Engineer: The target is bacterial small ribosomal subunit protein bS16. The site mixes lysines and arginines with aromatic and aliphatic side chains, so a binder has to cover greasy surface without stranding charges. What do the predictions say about doing both?

Target sequence: MVKIRLKRVGKKFNVIYKIVVADSRAPRDGRFIEEVGNYNPHSKSLNLKKEAIISWLNQGVKPSDTVKRLLTREKVWEEFTSLKNNKN

Starting 91-residue minibinder: LFEEVYRKFKAKSEEEKKKILDRIAERIDSLRVLMAVLPYILIPFSPVMSSEVINHVYKIMDKKGLLGPGMVPDDIPEELILNYILEAINQ

Here is the predicted structure of the unmutated complex.
């Protein structure tokens, strides 16, 4: 099953998280299908490819709980749920 | 639960936040659980953590051998993670 997950990268004390679409079965080599954003906890810099993320969400791909917190903070989750509710 | 834990953690001094982080690291026996908990703190909680507190999380991760690249475990329920944090706050 495919999910929107976090992948830790960077150096020991310069940690960056990539936000990736990847298989939920935790691939050994950390392969992913598409990078859709990144987050630096130290600088608090968050970059999201919002249109790509919404496209994956519309296909039924689910974010991990941590990713969902970031999507909610940036109102991407609200935009996704709003589009769904308005068509109902 | 998230908002309660977030509010309580935000209200702590930097010294108290570092002590809370130490208690989390001491009380969680499973490195796999720590691999989920510490990144959860670094990401949703980072806006209320100074550089000093964030560096403290990195030091804990380095000491435990958790700073390597790779997928963050996402099979630990958020409710469990939040309860670990809350218990450390209330200790």
């Amino acid at each position: 099953m495919v999910k929107i997950r976090l992948k830790r990268v960077g150096k020991k004390f310069n940690v960056i998280y990539k936000i990736v679409v990847a298989d939920s079965r935790a691939p050994r080599d950390g392969r992913f299908i598409e990078e859709v954003g990144n987050y630096n906890p130290h600088s608090k810099s968050l970059n999201l490819k919002k249109e790509a993320i919404i496209s994956w969400l519309n296909q039924g791909v689910k974010p991990s709980d941590t990713v969902k917190r970031l999507l909610t903070r940036e109102k991407v989750w609200e935009e996704f749920t709003s589009l769904k509710n308005n068509k109902n | 639960l998230f908002e309660e834990v977030y509010r309580k953690f935000k209200a702590k001094s930097e010294e108290e936040k570092k002590k809370i982080l130490d208690r989390i690291a001491e009380r969680i026996d499973s490195l796999r659980v720590l691999m989920a908990v510490l990144p959860y703190i670094l990401i949703p909680f980072s806006p209320v953590m100074s550089s000093e507190v964030i560096n403290h999380v990195y030091k804990i991760m380095d000491k435990k051998g958790l700073l390597g690249p790779g997928m963050v475990p996402d099979d630990i329920p958020e409710e469990l993670i939040l309860n670990y944090i809350l218990e450390a706050i209330n200790q």

Analyst: Every structure and binding effect here is computed, not measured. Each step makes one mutation in the template, meaning the best design so far, and is compared with it.

Engineer: Will the target be bound less tightly after E78R, in the binder's fifth helix?

Analyst: Yes, far less tightly, by prediction. E78 lies against target D65, a like charge, but forms a salt bridge with target R69. The variant has no reliable pose, so I can only infer that facing R69 with a positive charge costs more than pairing with D65 could repay.

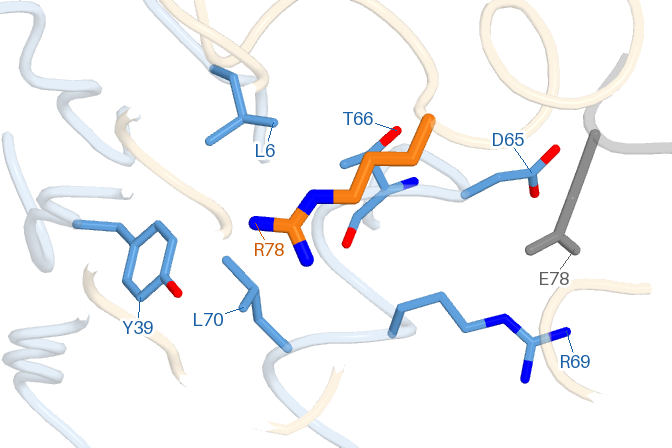
E78R laid onto the earlier design's pose near target D65, T66 and R69, with the old side chain gray, the new one orange and target residues blue. In every panel, a dashed line is a polar contact in that particular model; the text goes by what most predictions agree on, which may be fewer bonds.

Engineer: Is it correct to say that D74F, in a binder loop, outperforms the template?

Analyst: Incorrect; it is predicted to underperform badly. D74 makes salt bridges with target K3 and R5 and rests against S64. Phenylalanine cannot form those bridges, which may be why no convincing complex emerges.

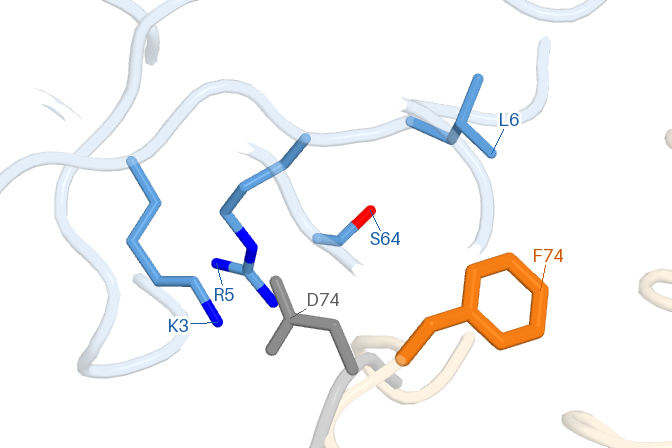
D74F laid onto the earlier design's pose, with target K3, R5, L6 and S64.

Engineer: Is I54T, in the fourth helix, going to bind worse?

Analyst: No, about equally in the model. I54 leans on target H42, while the smaller threonine only grazes P41 and H42. Contacts shift elsewhere too, with binder Y58 leaving target F13 and binder L67 reaching target R8. The isoleucine's packing seems dispensable.

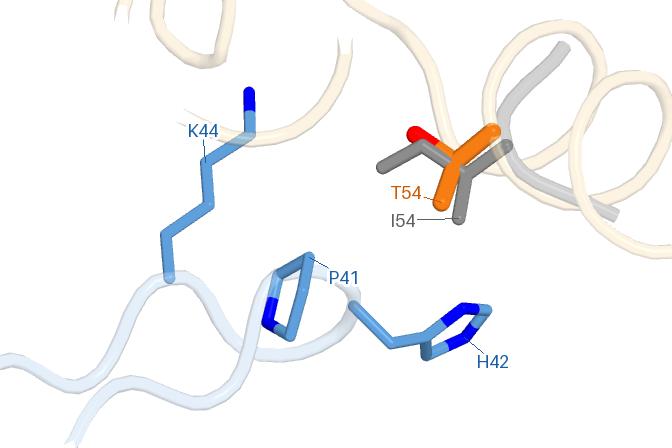
I54T beside target P41, H42 and K44.

Engineer: Could D74E cost the binder some of its grip?

Analyst: Yes, the predicted grip loosens greatly, and no dependable pose remains. Glutamate keeps the charge that pairs with target K3 and R5 but is one methylene longer. Taken with D74F, this suggests that the position needs both the charge and the short reach of aspartate.

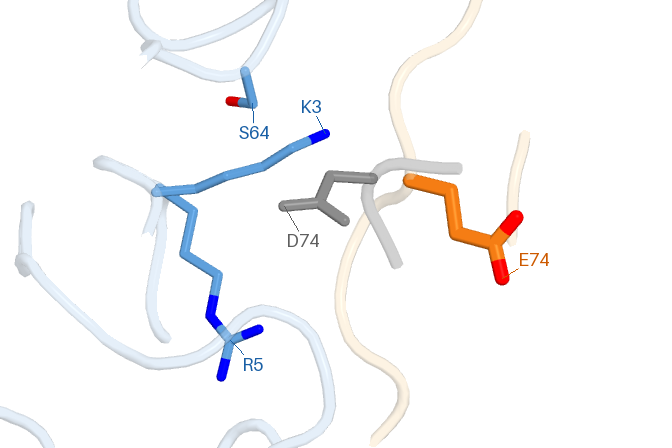
D74E with target K3, R5 and S64.

Engineer: True or false: with P44L, in the third helix, the binder no longer binds as well as the template.

Analyst: False; it is predicted to bind better. Proline touches target T66 and R69, and leucine keeps both while reaching L70. The longer nonpolar side chain probably covers this face of the target helix more fully. The template now carries P44L.

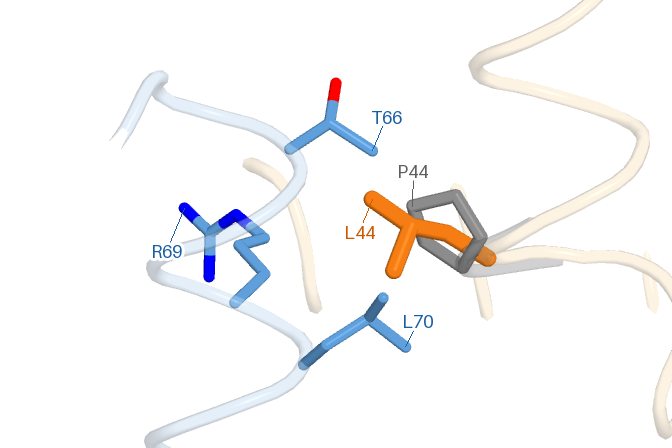
P44L against target T66, R69 and L70.

Engineer: Will the target be bound less tightly after S46L, further along that helix?

Analyst: Yes, the computed binding is weaker. S46 hydrogen-bonds to target Y39 and has a backbone-mediated bond with target K44. Leucine lies against Y39, P41 and K44 but makes neither bond, and binder M49 loses its own bond to K44. Nonpolar contact appears a poor substitute here.

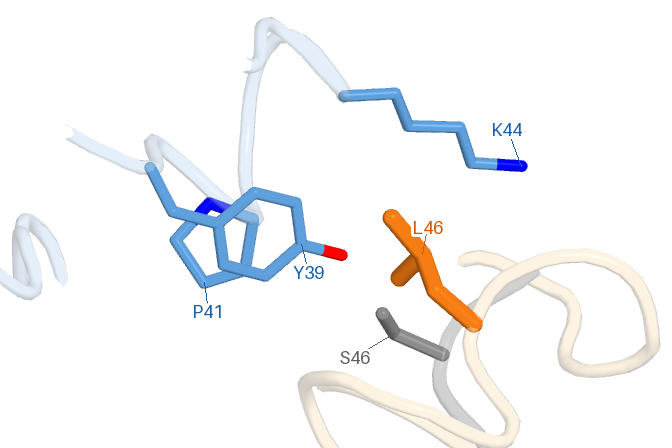
S46L among target Y39, P41 and K44.

Engineer: Is it correct to say that I54F outperforms the template?

Analyst: Incorrect; it underperforms in the prediction. The ring adds target P41 to the existing H42 contact, but binder S46 comes off P41 and M49 loses its bond to target K44. Since threonine is tolerated, the likely problem is bulk displacing the neighbours.

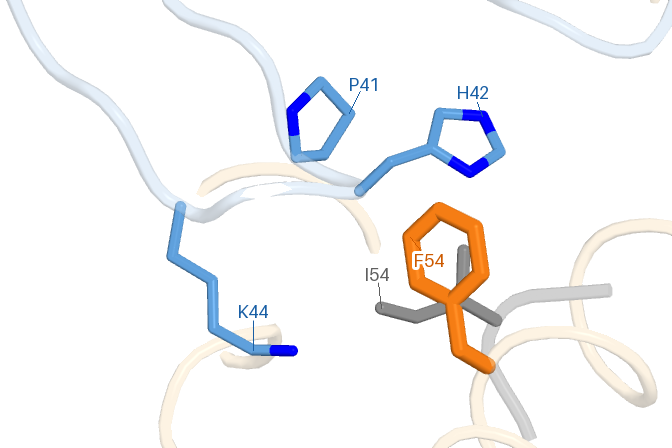
I54F beside target P41, H42 and K44.

Engineer: Is V72W, in the loop before the fifth helix, going to bind worse?

Analyst: Yes, far worse, as modelled. V72 pairs backbone to backbone with target L6 and nestles against L6 and Y17. Tryptophan keeps the pairing and gains contacts with target R5 and T66, but both it and binder L42 lose touch with Y17. The indole is probably too large for the space valine fills.

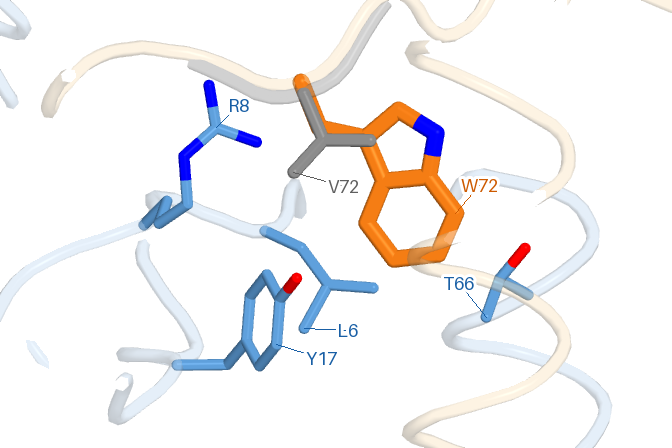
V72W with target L6, R8, Y17 and T66.

Engineer: Could F2Y, in the first helix, cost some grip?

Analyst: No, the expected grip stays about as before. Either ring lies against target R69, and the new hydroxyl finds no target partner. A hydrogen bond appears elsewhere, between binder S51 and target H42, without evident benefit.

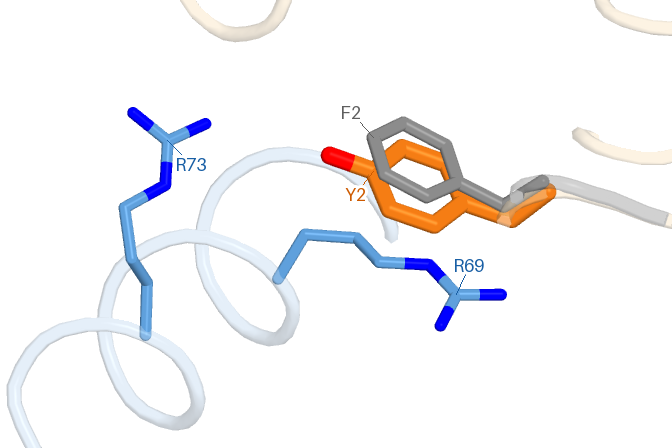
F2Y near target R69 and R73.

Engineer: True or false: with S46I, the binder no longer binds as well as the template.

Analyst: True, it is predicted to bind far less well, with no trustworthy pose. Like leucine, isoleucine lacks the hydroxyl that bonds to target Y39. Its branching close to the backbone may be harder still to accommodate.

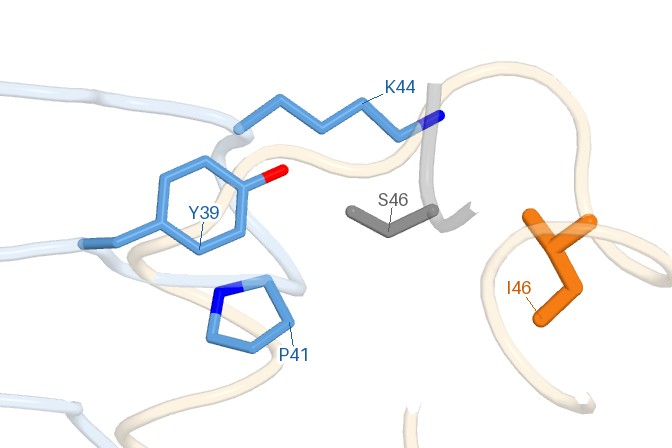
S46I laid onto the earlier design's pose, with target Y39, P41 and K44.

Engineer: Will the target be bound less tightly after M49W, in the loop following the third helix?

Analyst: Yes, less tightly in the model. Both residues make a backbone-mediated bond with target K44, so the indole adds no contact. Binder P47 gains a bond to K44, but S46 loses its hold on K44 and P41, and I54 leaves target H42. The large ring seems to unsettle the surrounding segment.

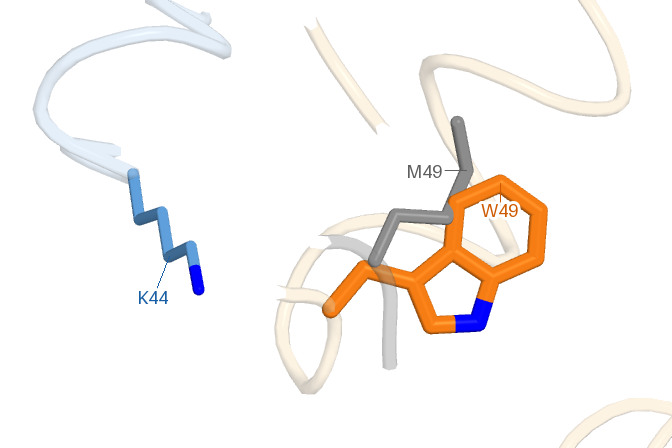
M49W next to target K44.

Engineer: Is it correct to say that E3K, in the first helix, outperforms the template?

Analyst: Incorrect; predicted performance is on par. Neither side chain makes a lasting contact with the target, which presumably explains why a charge reversal passes unnoticed.

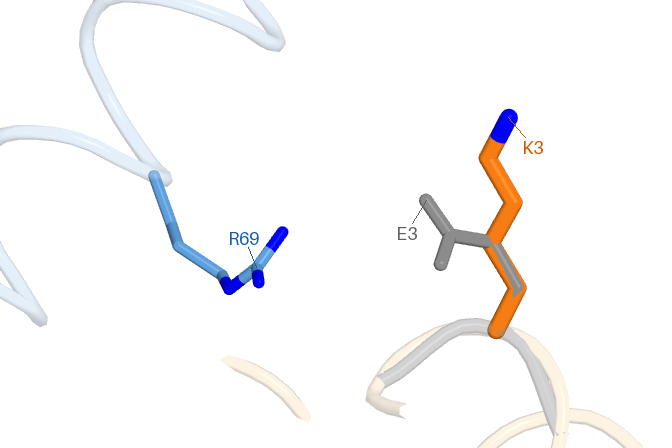
E3K shown with target R69.

Engineer: Is the loop mutation M71Y going to bind worse?

Analyst: No, about equally, by prediction. Methionine lies across target R5, K7, V20 and G30. Tyrosine trades V20 for A22, A26 and R28, and adds hydrogen bonds to the backbone of R28, G30 and R31. The contacts do not explain why this richer network brings no gain.

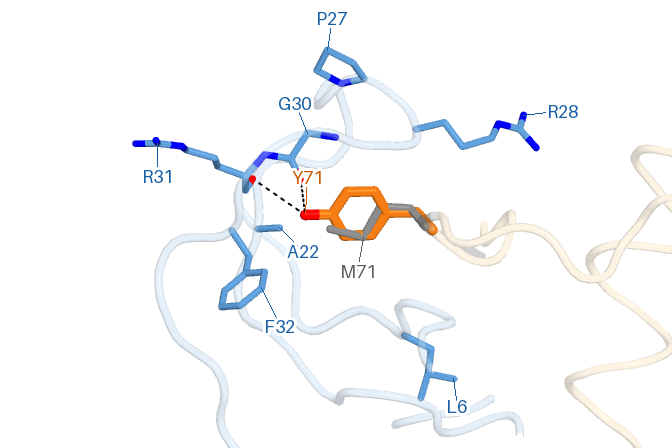
M71Y near target A22, R28, G30 and R31.

Engineer: Could P39D, in the third helix, cost some grip?

Analyst: No, the predicted grip tightens. Proline merely rests on target Y17. Aspartate keeps that contact, hydrogen-bonds to Y17 and forms a salt bridge with target R8. Binder M35 also reaches R8, while a few contacts go, including binder I43 with target Y39. A short carboxylate serving two partners plausibly outweighs those losses. P39D joins P44L in the template.

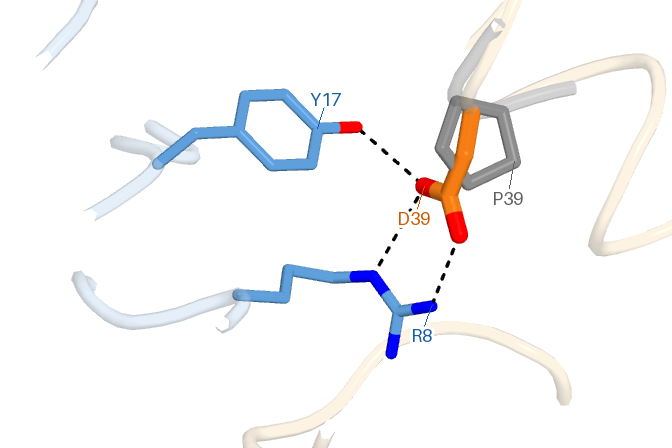
P39D with target R8 and Y17.

Engineer: True or false: with the loop mutation G68I, the binder no longer binds as well as the template.

Analyst: False; it is expected to bind about as well. The backbone-mediated bond with target R8 survives, and binder M71 regains target V20. The new side chain finds nothing on the target to lean on, so it seems tolerated without being useful.

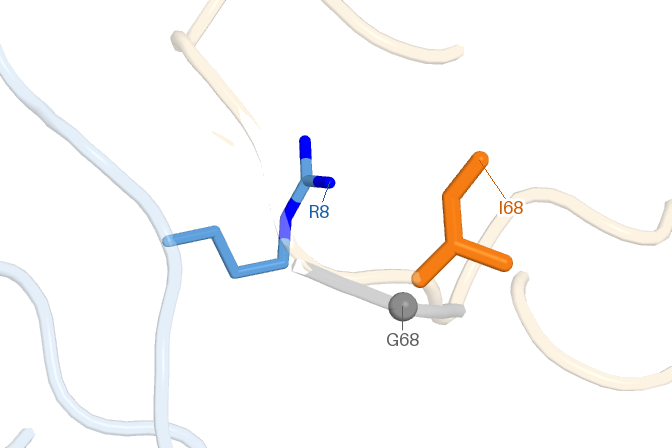
G68I beside target R8.

Engineer: Will the target be bound less tightly after K59E, in the fourth helix?

Analyst: No, about equally tightly in the prediction. Both residues only brush target F13. Without a charged partner, an extra acid apparently gains nothing, even on this basic target.

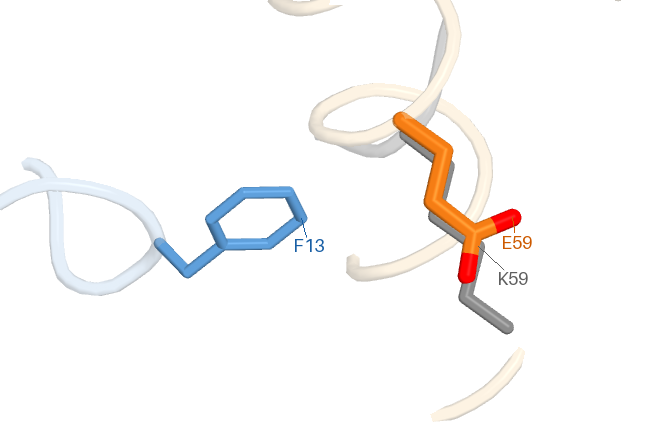
K59E near target F13.

Engineer: Which design comes out best, and what does this target want from a binder?

Analyst: The best is P39D/P44L, with a confidently modelled interface and predicted binding far better than that of the starting design.

Final sequence: LFEEVYRKFKAKSEEEKKKILDRIAERIDSLRVLMAVLDYILILFSPVMSSEVINHVYKIMDKKGLLGPGMVPDDIPEELILNYILEAINQ

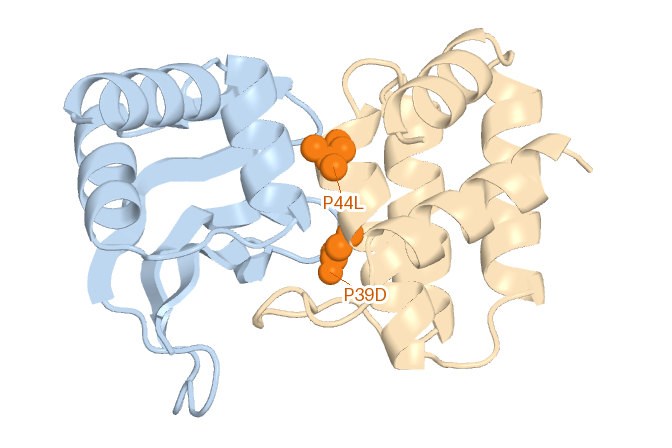
The whole final complex, with the target pale blue, the binder pale orange and the side chains that differ from the start as orange spheres.

Analyst: The predictions favor acids placed precisely against the target's basic residues: binder D39 at R8 and Y17, D74 at K3 and R5, and E78 at R69. They favor aliphatic side chains that fit, with binder L44 on target T66, R69 and L70, and a compact V72 on target L6 and Y17. Binder S46 is best kept small and able to hydrogen-bond with target Y39. Binder I43 on the same nonpolar patch, Y58 on target F13 and V15, and D62 paired with target K12 also sit in the interface, though no step tests them.

The changes to avoid, by these predictions, are removing or lengthening the acid at binder position 74, reversing the charge at 78, placing larger aliphatic residues at 46, and putting bulky rings at 49, 54 or 72. Positions 2, 3, 59, 68 and 71 accept the mutations tried without gaining from them, so extra contacts or extra negative charge alone are no promise of tighter predicted binding.